Mutating a minibinder against Rho termination protein

The target is Rho termination protein, possibly a single domain of it.

Target sequence: MYKVTTRFIDAGDDRRLYEVGDMYPRQGLTPSQERIKQLAGDNRFGKVYIELDEDLNEWTVKELKDLADRRGLEGYSGLKKAELVELLSDVK

Starting binder sequence: QSLAEQEAEALAEDLKAEVENFKSDSDFDNFMIELEDEAFMNLVEIAEKYGIVEEEKLMKFIDDVLKYMKKYAKKAFKEKKKKLQ

Structure prediction before any mutation:
């Protein structure tokens, strides 16, 4: 889950307006990883529209392992939730 | 001259520079698709600097800017194609 940090309109999702502080993606949307990277700063404007929601303690173990996989980390499959949170908090 | 046209003119040199790098019609078609997406990402903050904050007014401002941006991009691409002939 990501938190919106810069107000933007998502043309690919029927021009949905995201306000600062909203959660991205909205319920029912499954954005590509490329879209997530683009909104996170990999765009020609050099702007960041979304950032990872850093309250990882509210995430499930499955969500934390999925995040570790997206970041290219290895060796996390046997970690407990607290250990996953520490791992992901040290690597941004 | 409207604010939307003024903003699009401020971006005109960047649009021309992007179009000059295209190798094919397919590159241009993809650029035209991406232009709408990028406008709705980037122009929200710019509209707010003009005091345009309500959702409906924001959408209209960006649509207007996008209309001019597309016009400039199409003109630049037509001129590039003539040079390649």
């Amino acid at each position: 889950m990501y938190k919106v940090t810069t107000r933007f309109i998502d043309a690919g999702d029927d021009r949905r307006l995201y306000e600062v502080g909203d959660m991205y993606p909205r319920q029912g949307l499954t954005p590509s990883q490329e879209r997530i990277k683009q909104l996170a700063g990999d765009n020609r404007f050099g702007k960041v529209y979304i950032e990872l929601d850093e309250d990882l303690n509210e995430w499930t173990v499955k969500e934390l392992k999925d995040l570790a996989d997206r970041r290219g980390l290895e060796g996390y499959s046997g970690l407990k939730k607290a250990e996953l949170v520490e791992l992901l908090s040290d690597v941004k | 001259q409207s604010l939307a046209e003024q903003e699009a003119e401020a971006l005109a040199e960047d649009l021309k520079a992007e179009v000059e790098n295209f190798k094919s019609d397919s590159d241009f078609d993809n650029f035209m698709i991406e232009l709408e997406d990028e406008a709705f990402m980037n122009l929200v903050e710019i509209a707010e600097k003009y005091g345009i904050v309500e959702e409906e007014k924001l959408m209209k401002f960006i649509d207007d800017v996008l209309k001019y941006m597309k016009k400039y991009a199409k003109k630049a691409f037509k001129e590039k194609k003539k040079k390649l002939q």

All structures and outcomes here are computed predictions, and none was measured.

The starting binder is the first template, meaning the best design so far. A mutant combines E18D, E36R, M41Q and V44T. Binder Glu18 and Glu36 form salt bridges with target Arg44 and Arg15. On the binder's second helix, Met41 lies against target Gln38, Leu39, Asn43 and Tyr49, and Val44 against target Arg7, Phe8 and Ile9. Which is predicted to bind more tightly, mutant or template?

Result: The template. Binder Asp18 keeps its bridge and Gln41 hydrogen-bonds to target Arg35, but Arg36 loses its bridge and Thr44 retains only target Arg7. Lost nonpolar contact may contribute, though no mutation is isolated.

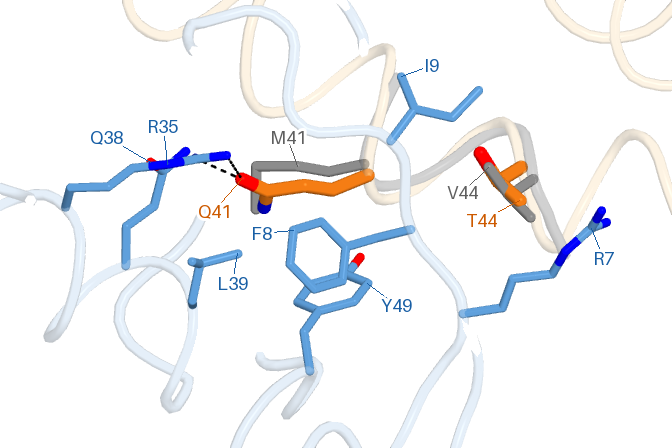
M41Q and V44T near target Phe8, Ile9, Arg35 and Tyr49, with old side chains gray, new ones orange and target residues blue. The close-ups each come from a single predicted structure, whose polar contacts are dashed; the discussion ignores those that don't recur across predictions.

Asp63, on the binder's third helix, pairs with target Arg15. Could D63N give a tighter predicted hold?

Result: No, the modelled hold stays similar. Neutral Asn63 only grazes the arginine, so this salt bridge seems dispensable.

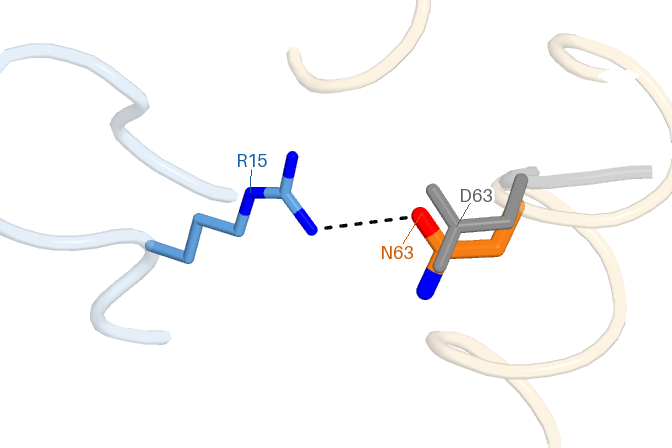
D63N beside target Arg15.

Leu58, on the same binder helix, rests against target Ile9. What happens to predicted binding with L58R?

Result: It probably stays level. Binder Arg58 sits near the like charge of target Arg7, and several contacts disappear. New contacts from binder Glu38 to target Gln38, Asn43 and Arg44 may compensate.

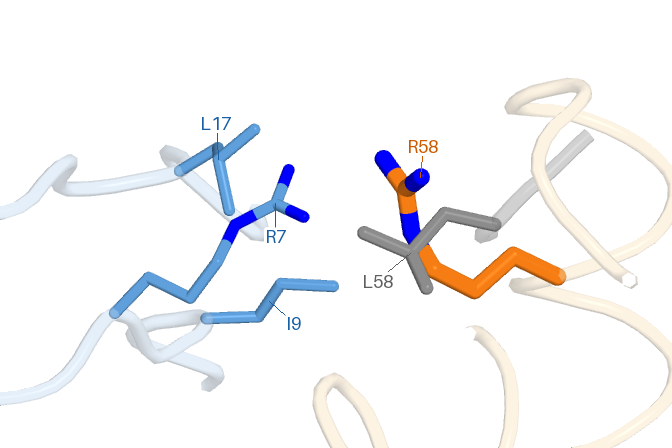
L58R with target Arg7, Ile9 and Leu17.

The next mutant carries F40D, M41I, V44A and F77V. Binder Phe40 touches target Ile9, Ala11 and Arg15, and shares a backbone hydrogen bond with Ile9. Binder Met41 and Val44 cover the patch around target Tyr49 and Phe8, while Phe77 has no lasting contact. Does predicted binding rise?

Result: No, it falls sharply, and the binder cannot be placed reliably. Stripping nonpolar surface from positions 40 and 44 is a plausible cause, but the mutations cannot be separated.

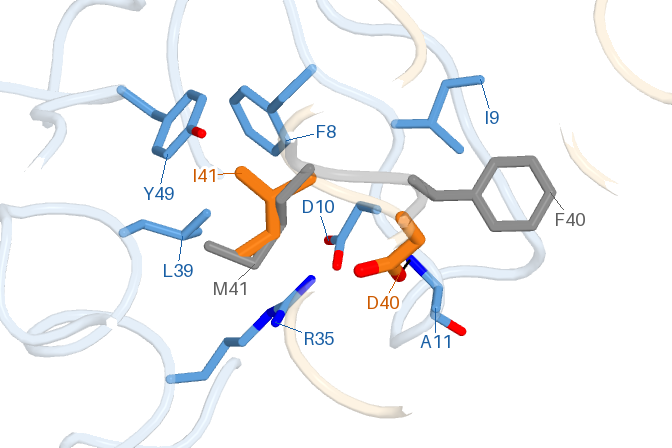
M41I and F40D with target Phe8, Ile9, Ala11 and Tyr49.

Binder Met59, in the third helix, touches target Ile9 and Arg15. Compare M59Y with the template: which is expected to bind more tightly?

Result: Neither; they look equivalent. Tyrosine keeps both contacts and hydrogen-bonds to the target backbone at Arg15 and Leu17, while binder Phe40 loses target Ala11. The new bonds may merely replace bonds to water.

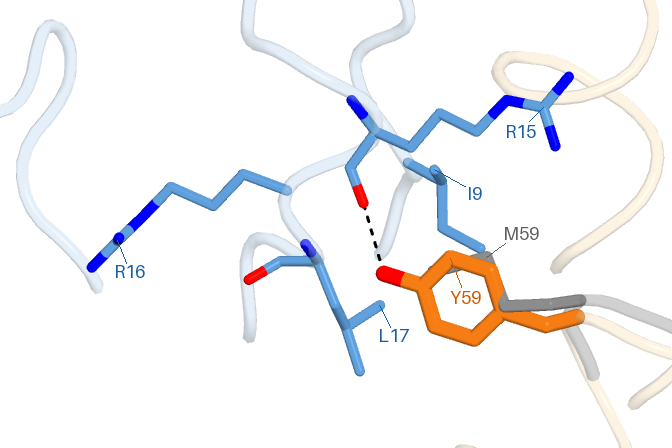
M59Y with target Ile9, Arg15 and Leu17.

Consider F40V, E48D, E55L and L58A together. Binder Phe40 and Leu58 both touch target Ile9, Glu48 pairs with target Arg7, and Glu55 leans on target Leu17. Could this set tighten the modelled hold?

Result: No, the predicted hold is much looser, and the binder shifts. Its Asp48 keeps the bridge, but Val40 touches only target Ile9, and Leu55 and Ala58 make no lasting contact. Thinner coverage around target Ile9 may be responsible.

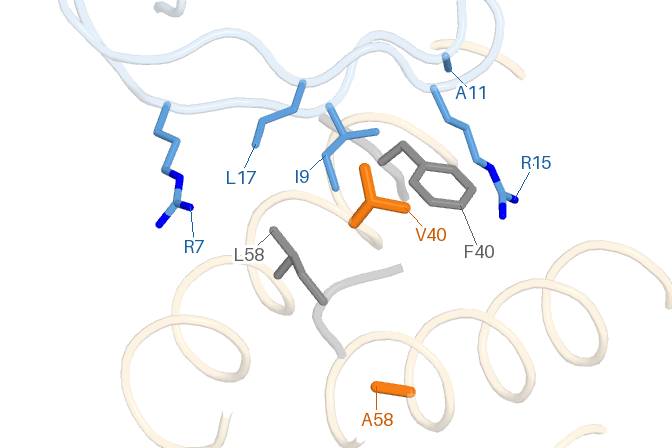
F40V and L58A with target Ile9, Ala11, Arg15 and Leu17.

L58E puts an acid in place of the binder leucine that meets target Ile9. What happens to predicted binding?

Result: It probably deteriorates. Binder Glu58 gains a salt bridge to target Arg7, while binder Val53 loses its backbone hydrogen bond to that residue. Arginine at position 58 also gave up that bond and the Ile9 contact without penalty, so these losses do not explain the drop.

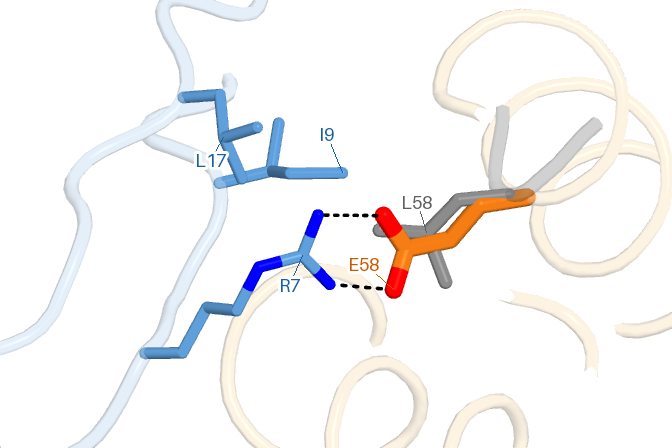
L58E with target Arg7, Ile9 and Leu17.

Another mutant joins E36K, F40Y, M41D and E48Q. Binder Glu36 and Glu48 bridge to target Arg15 and Arg7, Phe40 covers target Ile9, and Met41 lies by target Leu39 and Tyr49. Does computed binding rise?

Result: No, it falls. Binder Tyr40 and Gln48 hydrogen-bond to target Arg15 and Arg7, and Asp41 pairs with target Arg35. However, both original bridges vanish, and binder Leu58 and Met59 leave target Ile9. The polar gains apparently fail to cover the losses.

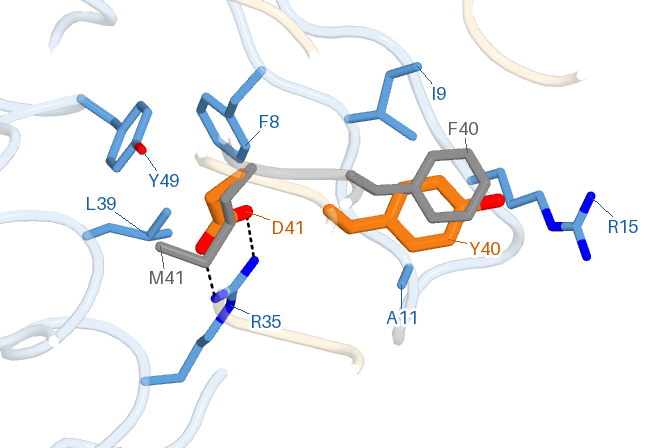
M41D and F40Y with target Ile9, Arg15, Arg35 and Tyr49.

Glu38, on the binder's second helix, lies against target Arg44 and Phe45 and forms a salt bridge with the arginine. Which has the tighter predicted binding, E38N or the template?

Result: Neither; they look alike. The shorter, neutral Asn38 keeps only target Phe45, suggesting that the bridge adds little.

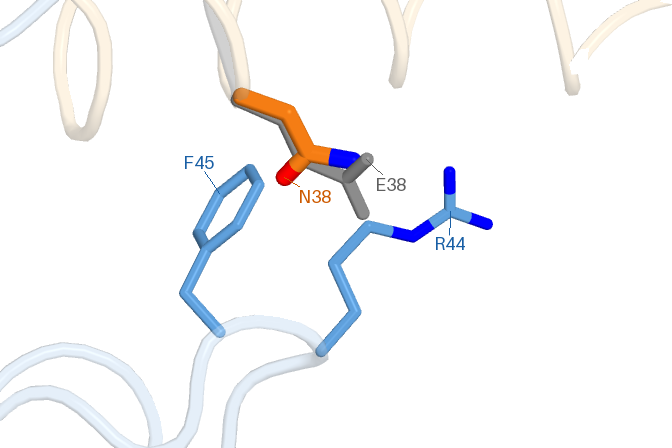
E38N with target Arg44 and Phe45.

Now take L11Y, L15I, F40W and N42F. Leu11 and Leu15, in the binder's first helix, make no lasting target contact. Binder Phe40 meets target Ile9, Ala11 and Arg15, while Asn42 touches target Phe45 and hydrogen-bonds to Lys47. Could these mutations give a tighter predicted hold?

Result: Yes, the modelled hold is tighter, and this mutant becomes the template. Binder Trp40 preserves the old contacts, and Phe42 meets target Phe45 and bonds through its backbone to Tyr49. Binder Tyr11 brushes target Phe45, Ile15 stays clear, and Glu34 gains a bridge to target Arg44. Larger rings may cover the surface better, but no single mutation can take the credit.

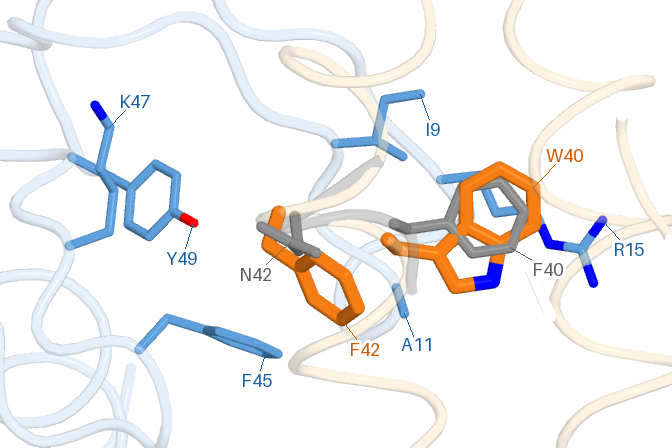
F40W and N42F with target Ile9, Arg15, Phe45 and Tyr49.

In this template, binder Glu38 touches target Asn43 and holds target Arg44 by a salt bridge and a hydrogen bond to its backbone. What happens to predicted binding with E38Q?

Result: It probably stays level. Binder Gln38 only skims this loop, and Glu34 loses its bridge to target Arg44, while binder Asp37 gains one to target Arg35. Again the charge at position 38 looks optional.

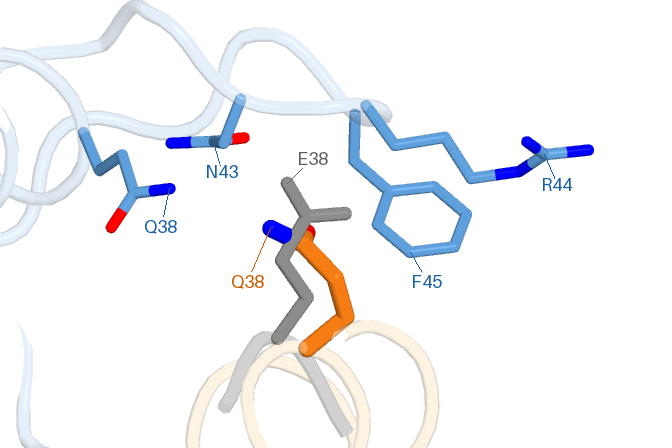
E38Q with target Asn43, Arg44 and Phe45.

Binder Met41 now contacts target Phe8, Gln38, Leu39 and Tyr49. Does predicted binding rise after M41A?

Result: Yes, it rises, and the mutant becomes the template. Binder Ala41 keeps target Phe8 and Tyr49 and takes over the backbone bond to target Ile9 from Trp40. Binder Glu38 gains target Gln38 and Phe45, although Leu58 and Asp63 lose contacts. A small side chain may let the helix settle more snugly.

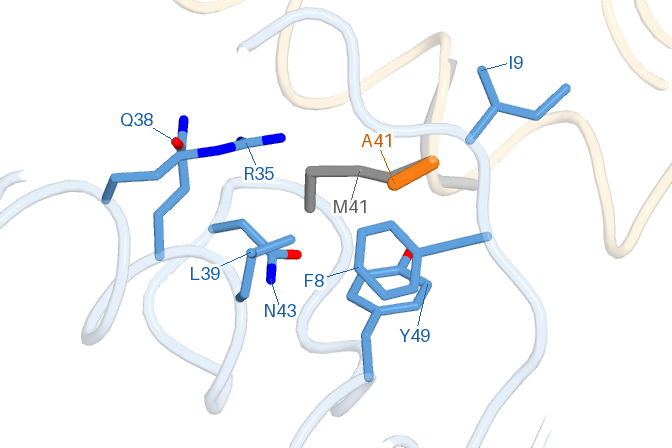
M41A with target Phe8, Ile9, Leu39 and Tyr49.

Ile62, in the binder's third helix, makes only glancing contact with target Ile9. Compare I62W with the template: which is predicted to bind more tightly?

Result: The template, by a wide margin. Binder Trp62 instead meets target Phe45, as do binder Ala39 and Met69, while Met59 leaves target Ile9 and Glu36 loses its bridge. The bulky ring probably forces a different arrangement.

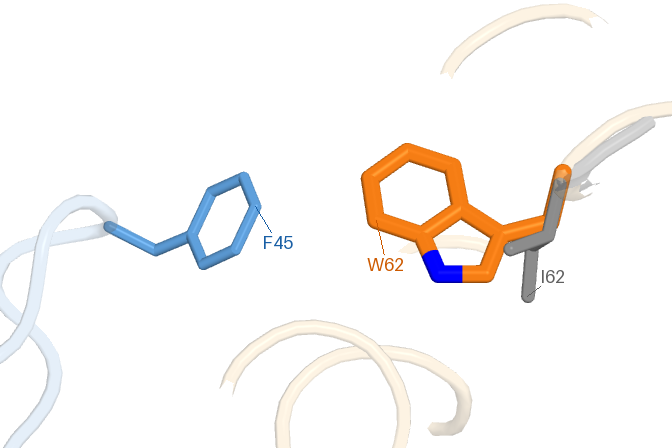
I62W with target Phe45, the old binder overlaid on the new pose.

Binder Phe42 touches target Phe45 and Lys47, with a backbone hydrogen bond to Tyr49. Could F42V tighten the computed hold?

Result: No, the predicted hold stays similar. Valine retains the Phe45 contact and the backbone bond, so a large ring seems unnecessary here.

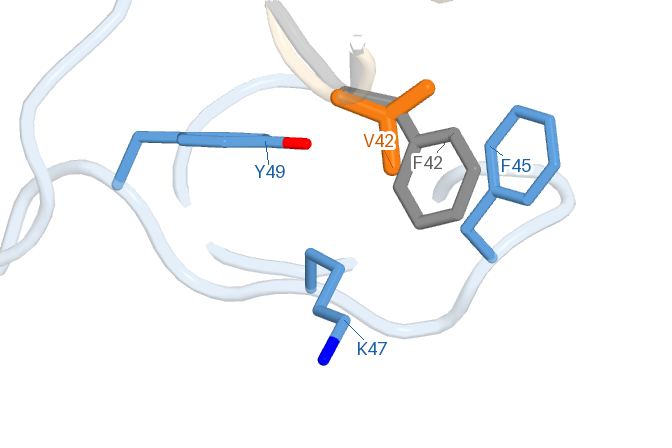
F42V with target Phe45, Lys47 and Tyr49.

Glu48, on the binder's second helix, pairs with target Arg7. What happens to modelled binding with E48Y?

Result: It probably stays level. Tyrosine lies against the arginine, perhaps replacing charge attraction with ring contact. Binder Glu36 loses its bridge to target Arg15 without evident cost.

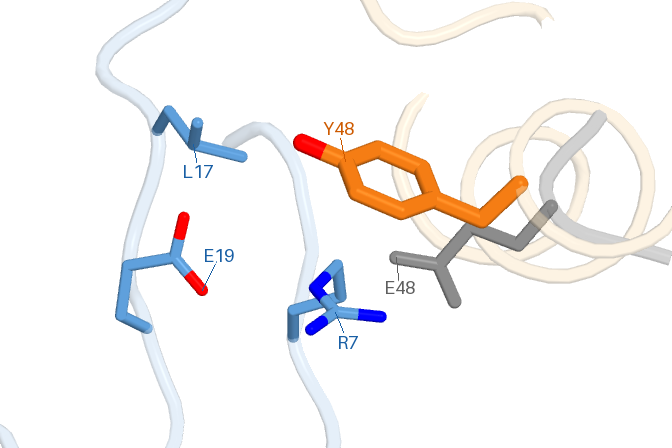
E48Y with target Arg7, Leu17 and Glu19.

A mutant combines E38Y, W40N, A41M and F42D. Binder Glu38 contacts target Gln38 and the loop from Asn43 to Phe45, and Trp40 covers target Ile9, Ala11 and Arg15. Binder Ala41 meets target Phe8 and Tyr49, and Phe42 meets target Phe45 and Lys47. Does predicted binding rise?

Result: No, it falls steeply. Binder Tyr38 keeps only target Phe45, Asn40 loses target Ala11, and Asp42 trades its old contacts for a bridge to target Lys47. Removing two rings while restoring the bulkier Met41 probably spoils the fit, though the individual shares are unknown.

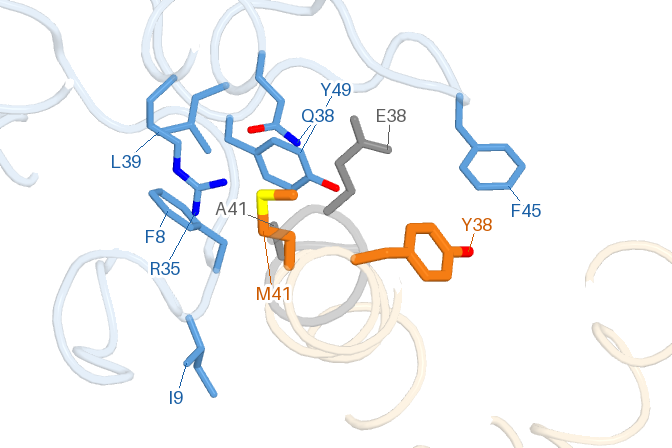
E38Y and A41M with target Phe8, Gln38, Phe45 and Tyr49.

F42H changes the binder ring that sits against target Phe45 and Lys47. Which is expected to bind more tightly, mutant or template?

Result: The mutant, which becomes the template. Binder His42 keeps both contacts and the backbone bond to target Tyr49, and adds side-chain and backbone hydrogen bonds to target Lys47. Binder Glu36 loses its bridge. Histidine probably suits this spot by combining a flat ring with hydrogen bonding, a pairing that the other residues tried here lack.

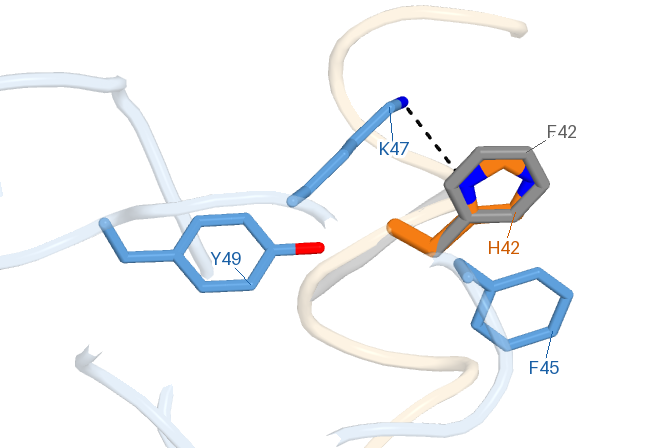
F42H with target Phe45, Lys47 and Tyr49.

Consider E18V, E36R, V44P and M59L. Binder Glu18 pairs with target Arg44, and Glu36 lightly touches target Ala11 and Arg15. Binder Val44 spans target Arg7, Phe8 and Ile9, and Met59 also meets Ile9. Could this set give a tighter predicted hold?

Result: No, the modelled hold is looser, so the template stays. Binder Arg36 meets target Ala11, but Val18 and Leu59 make only faint contact, Pro44 keeps just target Ile9, and Glu48 loses its bridge. Proline may distort the helix, although its effect is not isolated.

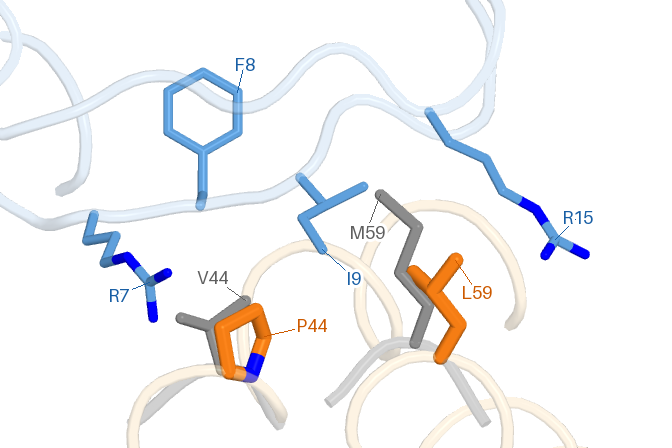
V44P and M59L with target Arg7, Phe8, Ile9 and Arg15.

The best design overall is the F42H mutant, which differs from the start by L11Y, L15I, F40W, M41A and N42H. It is predicted to bind far better than the starting binder, with a confidently modelled interface.

Final binder sequence: QSLAEQEAEAYAEDIKAEVENFKSDSDFDNFMIELEDEAWAHLVEIAEKYGIVEEEKLMKFIDDVLKYMKKYAKKAFKEKKKKLQ

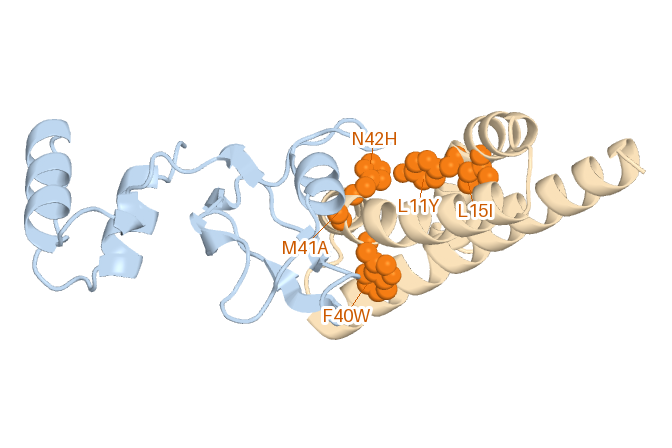
The whole final complex, with the target pale blue, the binder pale orange and side chains that differ from the start as orange spheres.

The predictions favor a binder whose second helix carries the interface, covering target Phe8, Ile9, Phe45 and Tyr49. The clearest preferences, each from a single mutation, are small alanine at binder position 41 and histidine at 42, where it both touches target Phe45 and bonds to Lys47. A large aromatic at 40 and valine at 44 also appear favored, though these positions only changed alongside others.

Binder acids at 18, 34, 38, 45 and 48 complement target Arg44, Lys47 and Arg7, yet removing the charge singly at 38, 48 or 63 leaves predicted binding similar. The predictions argue against tryptophan at 62 and glutamate at 58 and, less certainly, against small residues at 40, proline at 44, or trading nonpolar contact for extra salt bridges.